User: The target is a bacterial DUF7793 domain-containing protein.

Target sequence: MKKLMEETSTQKLYWDEENEIVWGELVFEIQTLEKAIENIDAQERIRDALGKEMTRVLIDMREMKSITREAREYYANQRTCSIQRATALLVKSKVTKVMANFFMGLNKPITPTRMFVEPEEAIQWLTEFSNA

Starting binder sequence: SNEEREQFREQLKHFYEGFEEAKEDGHLDIIREALELFVEDKDDVVEEVKGYSKKKAAELEDMLNIAKEVLKNDPSKIPDALKRVIEIQMAAV

Modelled complex:
Amino acid sequence: MKKLMEETSTQKLYWDEENEIVWGELVFEIQTLEKAIENIDAQERIRDALGKEMTRVLIDMREMKSITREAREYYANQRTCSIQRATALLVKSKVTKVMANFFMGLNKPITPTRMFVEPEEAIQWLTEFSNA
Amino acid sequence: SNEEREQFREQLKHFYEGFEEAKEDGHLDIIREALELFVEDKDDVVEEVKGYSKKKAAELEDMLNIAKEVLKNDPSKIPDALKRVIEIQMAAV
């Protein structure tokens, strides 16, 4: 159903052709600035390979260990937002959802961003955004 | 599991540090929103904490009931209320 496109030190990135989303699975590591740059570089390469200006992205954060301030800022910066049409974030629980929303508020990305516990809800929300 | 507990403990520590930074930087509306979400999801949040400590889950439920009133009636207390909500969860884990 989804095809592995890239693997970085902290993330596996897939293309889900049926839903037309880039699916990222974070591993149990600290997301540092260096890792964030590596992950966005890979996401940009996937976008270019697909021939698109932006992609809808689902990031499974449920196994992530933590994220530094610099990485949070990088994921919300203008470069990152220029390649993401909309971003859905998977979290484990309601407590984790509050924590993720808090950090998103501090770095307020321009890209529409929303947290979900249920993957199907994340996919459904992403279908509301299209370049077509 | 011990790995899941340690992961949650580290997440709470980073959250507390982020809260202190936000408070110093004057991001009061971000602090308010976090407290609002905990109150909105109170039953689920309390049930999750109960898995670590029934005593702390009861304390958290009491604090979230107080936080609901703080949000409506005493906005100056919102940072202290969120601080207590985070501290109770950290003590549970």

A computational model predicts the interfaces and scores the changes in binding, so neither structures nor outcomes are measured.

What happens with F19Y and I30T in the binder?

Reply: This variant ranks better and becomes the working design. In helix 2, T30 keeps isoleucine's contacts with target F102, G105 and L106, and adds a hydrogen bond to the G105 backbone. Position 19, in helix 1, only grazes target F102 with either ring. Threonine's polar group is a plausible source of the gain, though the edits are not separated.

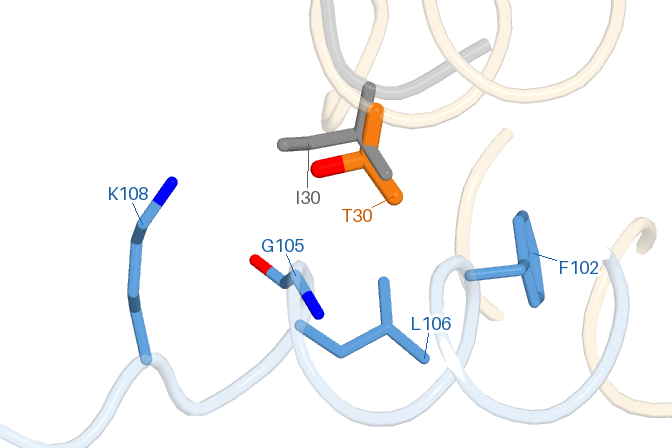
I30T beside target F102, G105 and L106, with the old side chain gray, the new one orange and target residues blue. Here and below, any dashes link polar atoms that lie close in one sampled model; a bond that most other predictions lack is treated as absent in the text.

User: What about H14S and D41Y?

Reply: Predicted binding is improved, and both edits join the working design. Y41, in helix 2, trades a salt bridge with target K94 for packing against K94 and V98, which suits an aromatic ring. In helix 1, H14 contacts target S66 and F103 and hydrogen-bonds to the I67 backbone, whereas serine only brushes them. Those losses don't explain a gain, though a smaller residue may ease crowding.

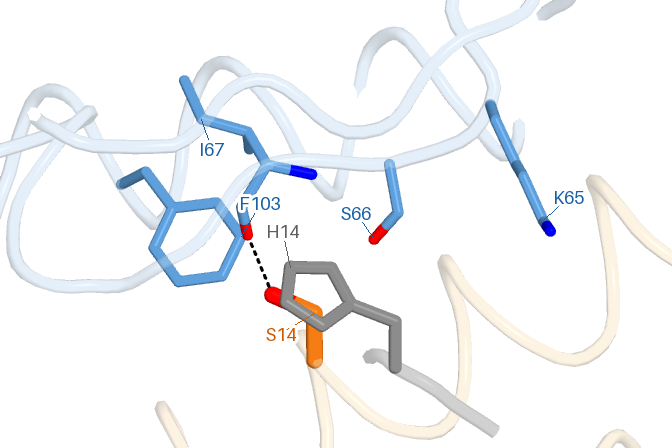
H14S near target S66, I67 and F103.

User: And E21D with N65D?

Reply: The variant ranks about the same, so the working design stays. E21, in helix 1, forms salt bridges with target R69 and R72 but lies near the like-charged E73. The shorter aspartate keeps only the R69 bridge and escapes that repulsion, perhaps an even trade. Binder position 65, in helix 3, makes no lasting contact either way.

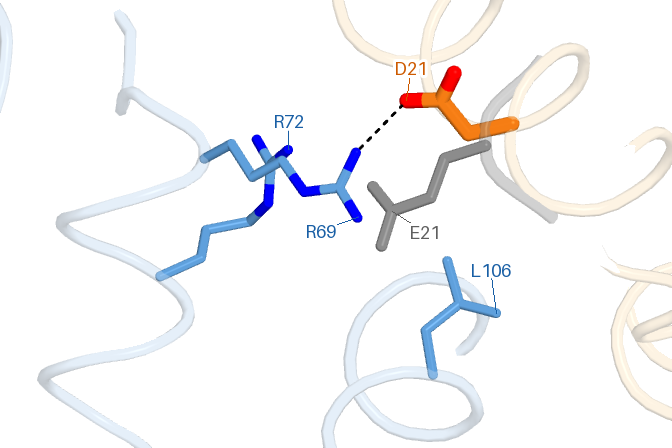
E21D with target R69 and R72.

User: How do L37K and E48K fare?

Reply: The variant is predicted to bind far worse, and its pose changes. In helix 2, L37 rests against target V98 and N101, while E48 hydrogen-bonds to S93 and touches V95. Afterward, K37 sits by target F103 and the like-charged R72, and K48 meets L106. Positive charge probably suits the original, lysine-rich patch poorly.

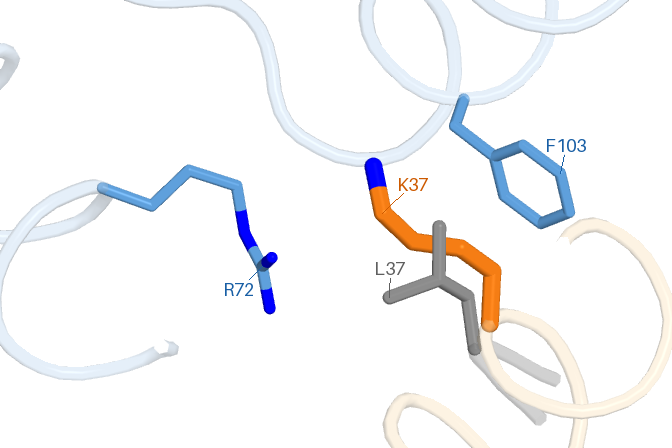
L37K near target R72 and F103, with the old binder laid onto the new pose.

User: What do E4R and E6R do?

Reply: Predicted binding is reduced. Near the start of helix 1, E6 forms a salt bridge with target K65, but R6 makes no stable contact. E4 only skims target K92, and R4 brings a like charge close to it. Both reversals plausibly clash with these lysines.

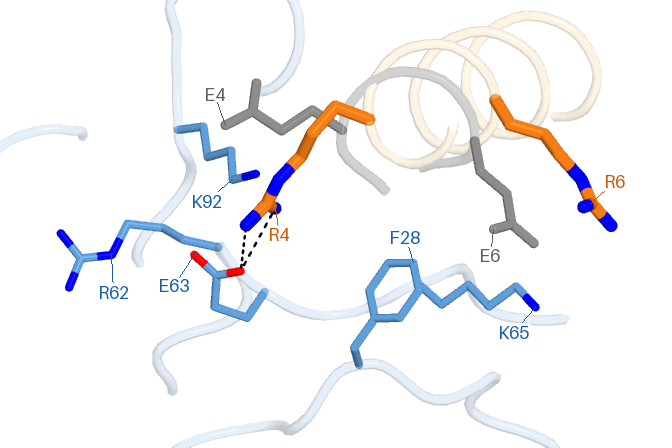
E6R and E4R near target K65 and K92.

User: What about E21Q with E48R?

Reply: This ranks far worse. Q21 loses the salt bridges to target R69 and R72 and turns up against V95, while R48 leaves S93 and V95 to graze L106. Such different partners indicate a shifted binder, possibly because acidic anchors disappear from both helices together.

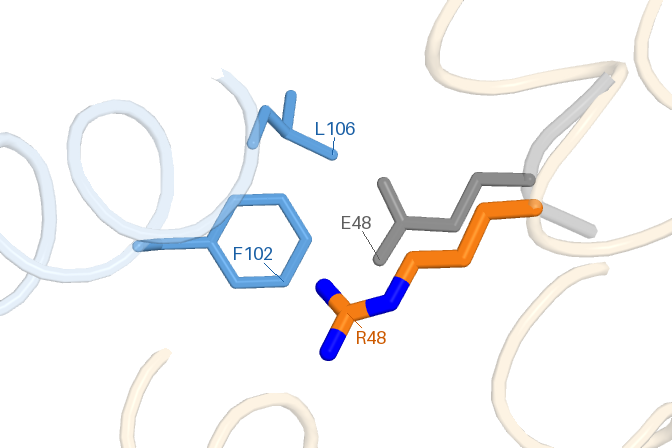
E48R near target F102 and L106, with the old binder laid onto the new pose.

User: And L12A with E21Y?

Reply: Predicted binding is essentially unchanged, and neither edit is kept. In helix 1, alanine retains only a trace of L12's contact with target M99. Y21 still lies against target R69, without any salt bridge. A ring along arginine may compensate, so negative charge at 21 seems dispensable.

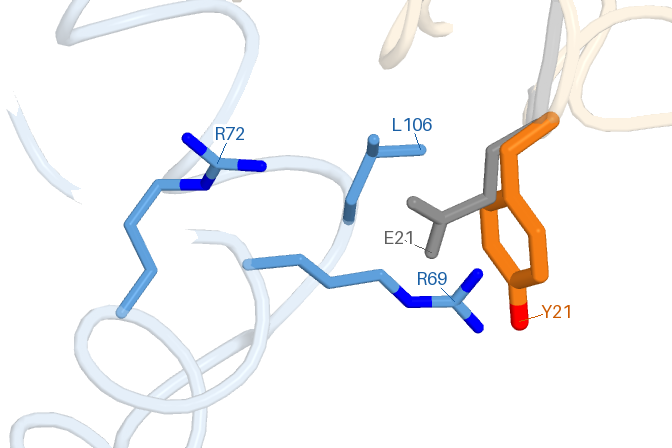
E21Y with target R69 and R72.

User: What comes of S14L and Y41E?

Reply: This is expected to be a much weaker binder. E41 gains a salt bridge with target K94 but gives up tyrosine's contact with V98. L14, like serine, hardly reaches target S66, I67 and F103, yet nearby binder Q11 loses its hydrogen bonds to the M64 and K65 backbone. The added bulk may unsettle helix 1.

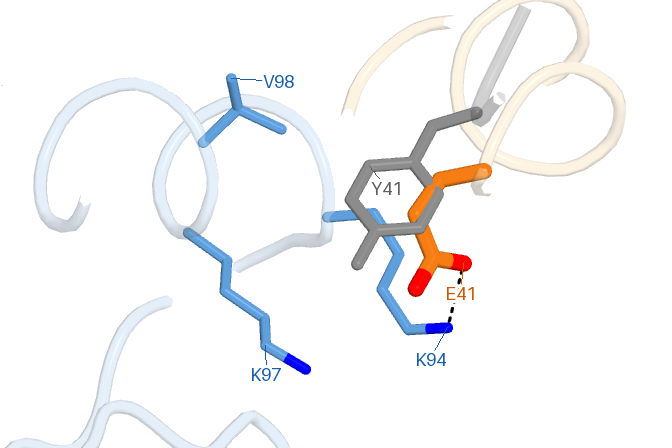
Y41E beside target K94, K97 and V98.

User: How about E3F and F38R?

Reply: Predicted binding is sharply reduced. F3, at the tip of helix 1, keeps glutamate's contact with target F28 and adds E63. In helix 2, R38 still meets target V98 as phenylalanine does, but binder F8 loses V95. A charge against this hydrophobic patch is the likelier problem, though either edit could contribute.

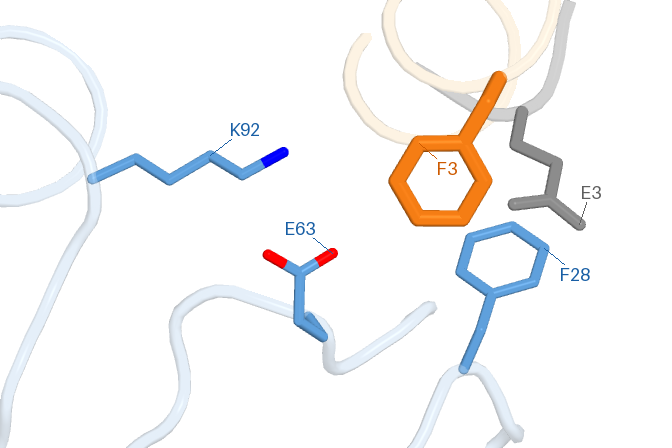
E3F near target F28 and E63.

User: What happens with E4D and E10D?

Reply: The ranking hardly moves, and the working design stands. D4 turns a glancing contact with target K92 into a salt bridge. Position 10, also in helix 1, stays at the fringe of target K65 and S66. Both edits preserve charge, which may explain the tolerance, even as binder Q11 loses its bond to the K65 backbone.

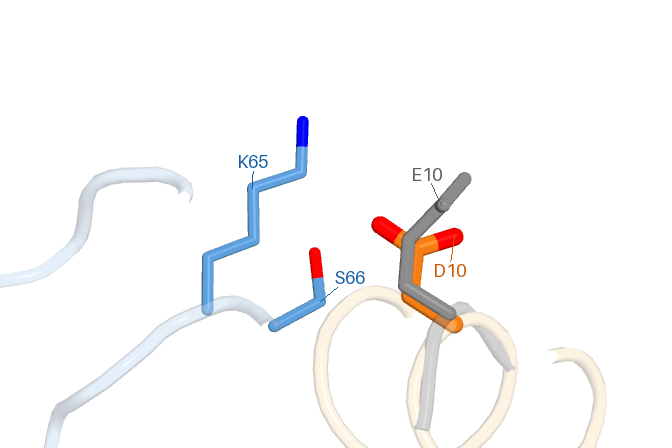
E10D near target K65 and S66.

User: And S14L with Y41W?

Reply: The variant is predicted to bind worse. Tryptophan keeps tyrosine's contacts with target K94 and V98 and adds K97. L14 gains nothing over serine, and binder Q11 again loses its bonds to the target backbone. That recurring loss casts suspicion on leucine, without isolating it.

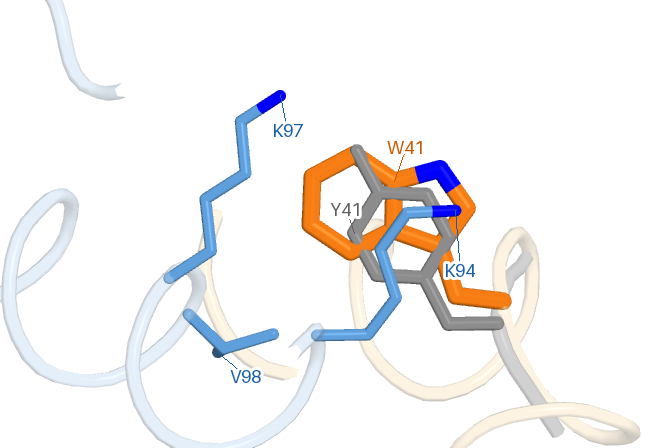
W41 from the Y41W edit beside target K94, K97 and V98.

User: What do F15W and E48H give?

Reply: They rank far worse. In helix 1, W15 keeps phenylalanine's contacts with target M99 and F102, adding F103 and a hydrogen bond to the M99 backbone. H48 stays against target V95 but loses glutamate's bond to S93. That loss, or crowding by the larger ring, may outweigh the new contacts.

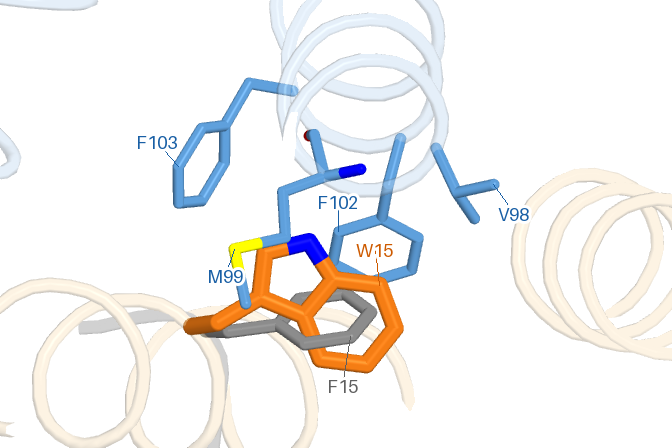
F15W among target M99, F102 and F103.

User: What about E33Q with Y41E?

Reply: Predicted binding stays about level, so neither is carried forward. In helix 2, Q33 drops glutamate's hydrogen bond to target N101. E41 again swaps the V98 contact for a K94 salt bridge. Since Y41E is tolerated here, S14L looks more responsible for the earlier large drop.

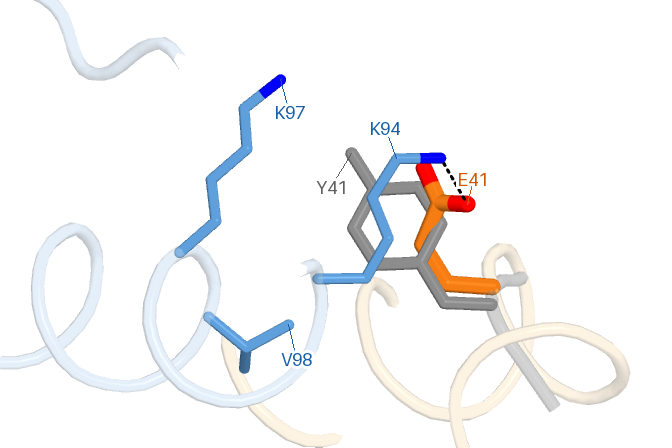
Y41E with target K94 and V98.

User: How do R5K and Q7E do?

Reply: A weaker binder is expected. In helix 1, Q7 hydrogen-bonds to the backbone of target R62 and M64 and to K92, and lies along K65. E7 has only a salt bridge with K92. Glutamate lacks the amide that can donate hydrogen bonds to backbone carbonyls, a likely cause, as position 5 makes no persistent contact with either side chain.

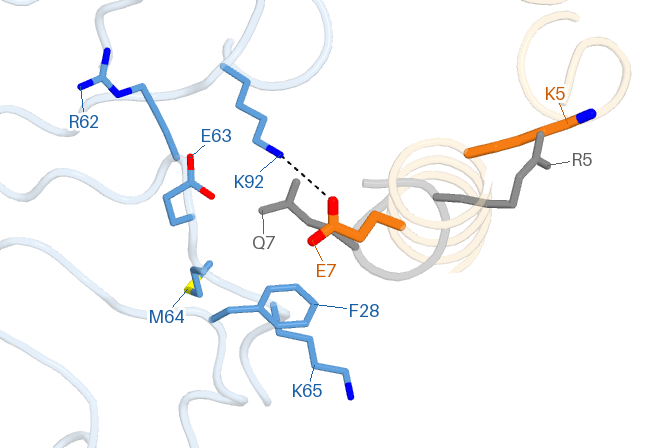
Q7E and R5K with target R62, M64, K65 and K92.

User: And Y19R with E21K?

Reply: This variant ranks far worse. R19 grazes target F102 much as tyrosine does, but K21 loses glutamate's salt bridges and finds no stable partner. Target R69 and R72 may repel the lysine, and both edits add positive charge against an already basic surface.

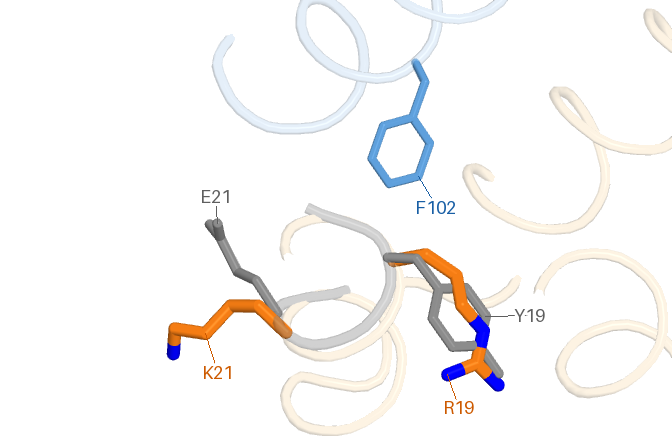
E21K and Y19R with target F102, the old binder laid onto the new pose.

User: What about Q7E with T30L?

Reply: Predicted binding falls steeply. E7 touches target F28 and pairs with K92, but again forfeits glutamine's backbone bonds. L30 contacts target F102, G105 and L106 just as threonine does. The drop exceeds that with R5K and Q7E, hinting that leucine fits less well, though its contacts don't show why.

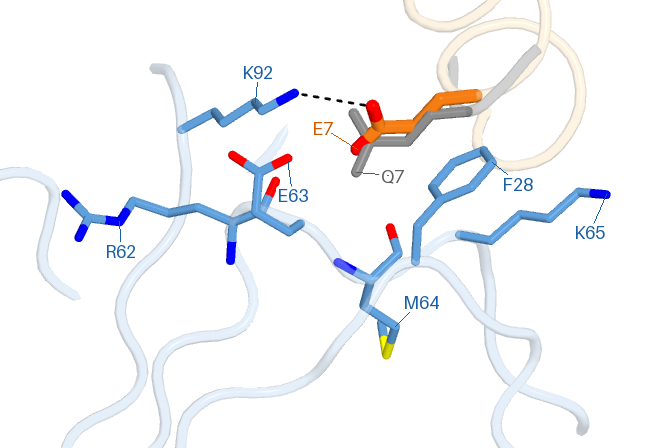
Q7E near target F28, R62, M64 and K92.

User: What follows from E20F and Y41D?

Reply: The variant ranks about level, leaving the working design in place. Position 20, in helix 1, has no lasting target contact before or after. D41 restores the original salt bridge with target K94 in place of tyrosine's packing. This suggests that H14S may matter more than D41Y in their joint gain.

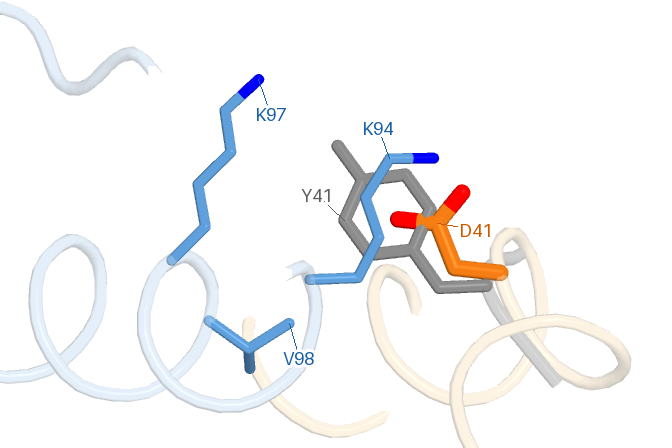
Y41D beside target K94 and V98.

User: How about L12F and G18K?

Reply: The variant is predicted to bind much worse. F12 keeps leucine's contact with target M99 and adds V95. G18, in helix 1, lightly touches target F102, F103 and L106, whereas K18 presses against F103 and the like-charged R72. Bulk and repulsion where glycine leaves room probably contribute.

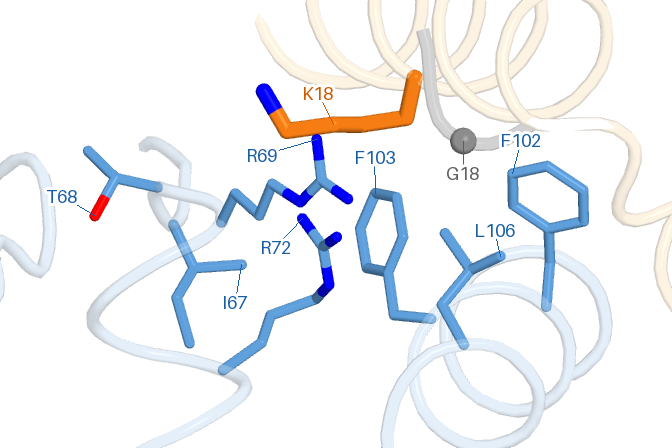
G18K near target R72, F102, F103 and L106.

User: And Q7E with E33L?

Reply: It ranks far worse. E7 again exchanges the bonds to the target's R62 and M64 backbone for a K92 salt bridge. L33 cannot make glutamate's hydrogen bond to target N101 and only brushes it. That bond is also lost, harmlessly, in the E33Q variant, so Q7E is the stronger suspect, though leucine may add to the penalty.

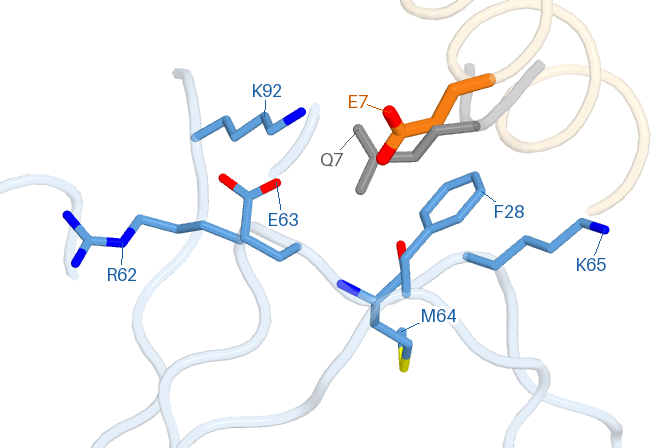
Q7E with target R62, M64 and K92.

User: Which design is best overall, and what does this target want from a binder?

Reply: The working design with H14S, F19Y, I30T and D41Y is best. It ranks far better than the start, and its predicted interface is confident.

Final binder sequence: SNEEREQFREQLKSFYEGYEEAKEDGHLDTIREALELFVEYKDDVVEEVKGYSKKKAAELEDMLNIAKEVLKNDPSKIPDALKRVIEIQMAAV

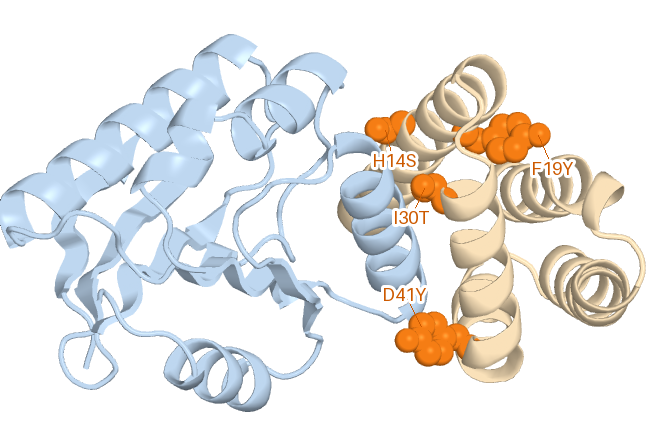
The whole final complex, with the target pale blue, the binder pale orange and side chains that differ from the start as orange spheres.

The predictions favor a hydrophobic center with polar and acidic edges, although paired edits leave individual effects inferred. Binder F8, L12, F15, A22, A34, L37, F38 and V45 cover target V95, V98, M99 and F102, with T30 and H27 reaching L106. Binder Q7 and Q11 offer amides to the target backbone at R62, M64 and K65, and every variant with Q7E ranks lower despite its salt bridge.

Around the edges, binder E6 pairs with target K65, D44 with K94, and E21 with R69 and R72. E48 bonds to target S93, and each variant replacing it ranks far worse. Position 21 also tolerates aspartate or tyrosine, while 41 accepts tyrosine or an acid.

The predictions favor keeping positions 14 and 18 small, with phenylalanine at 15 and threonine at 30. They argue against placing charge in the hydrophobic center and against lysine or arginine facing the target's basic residues.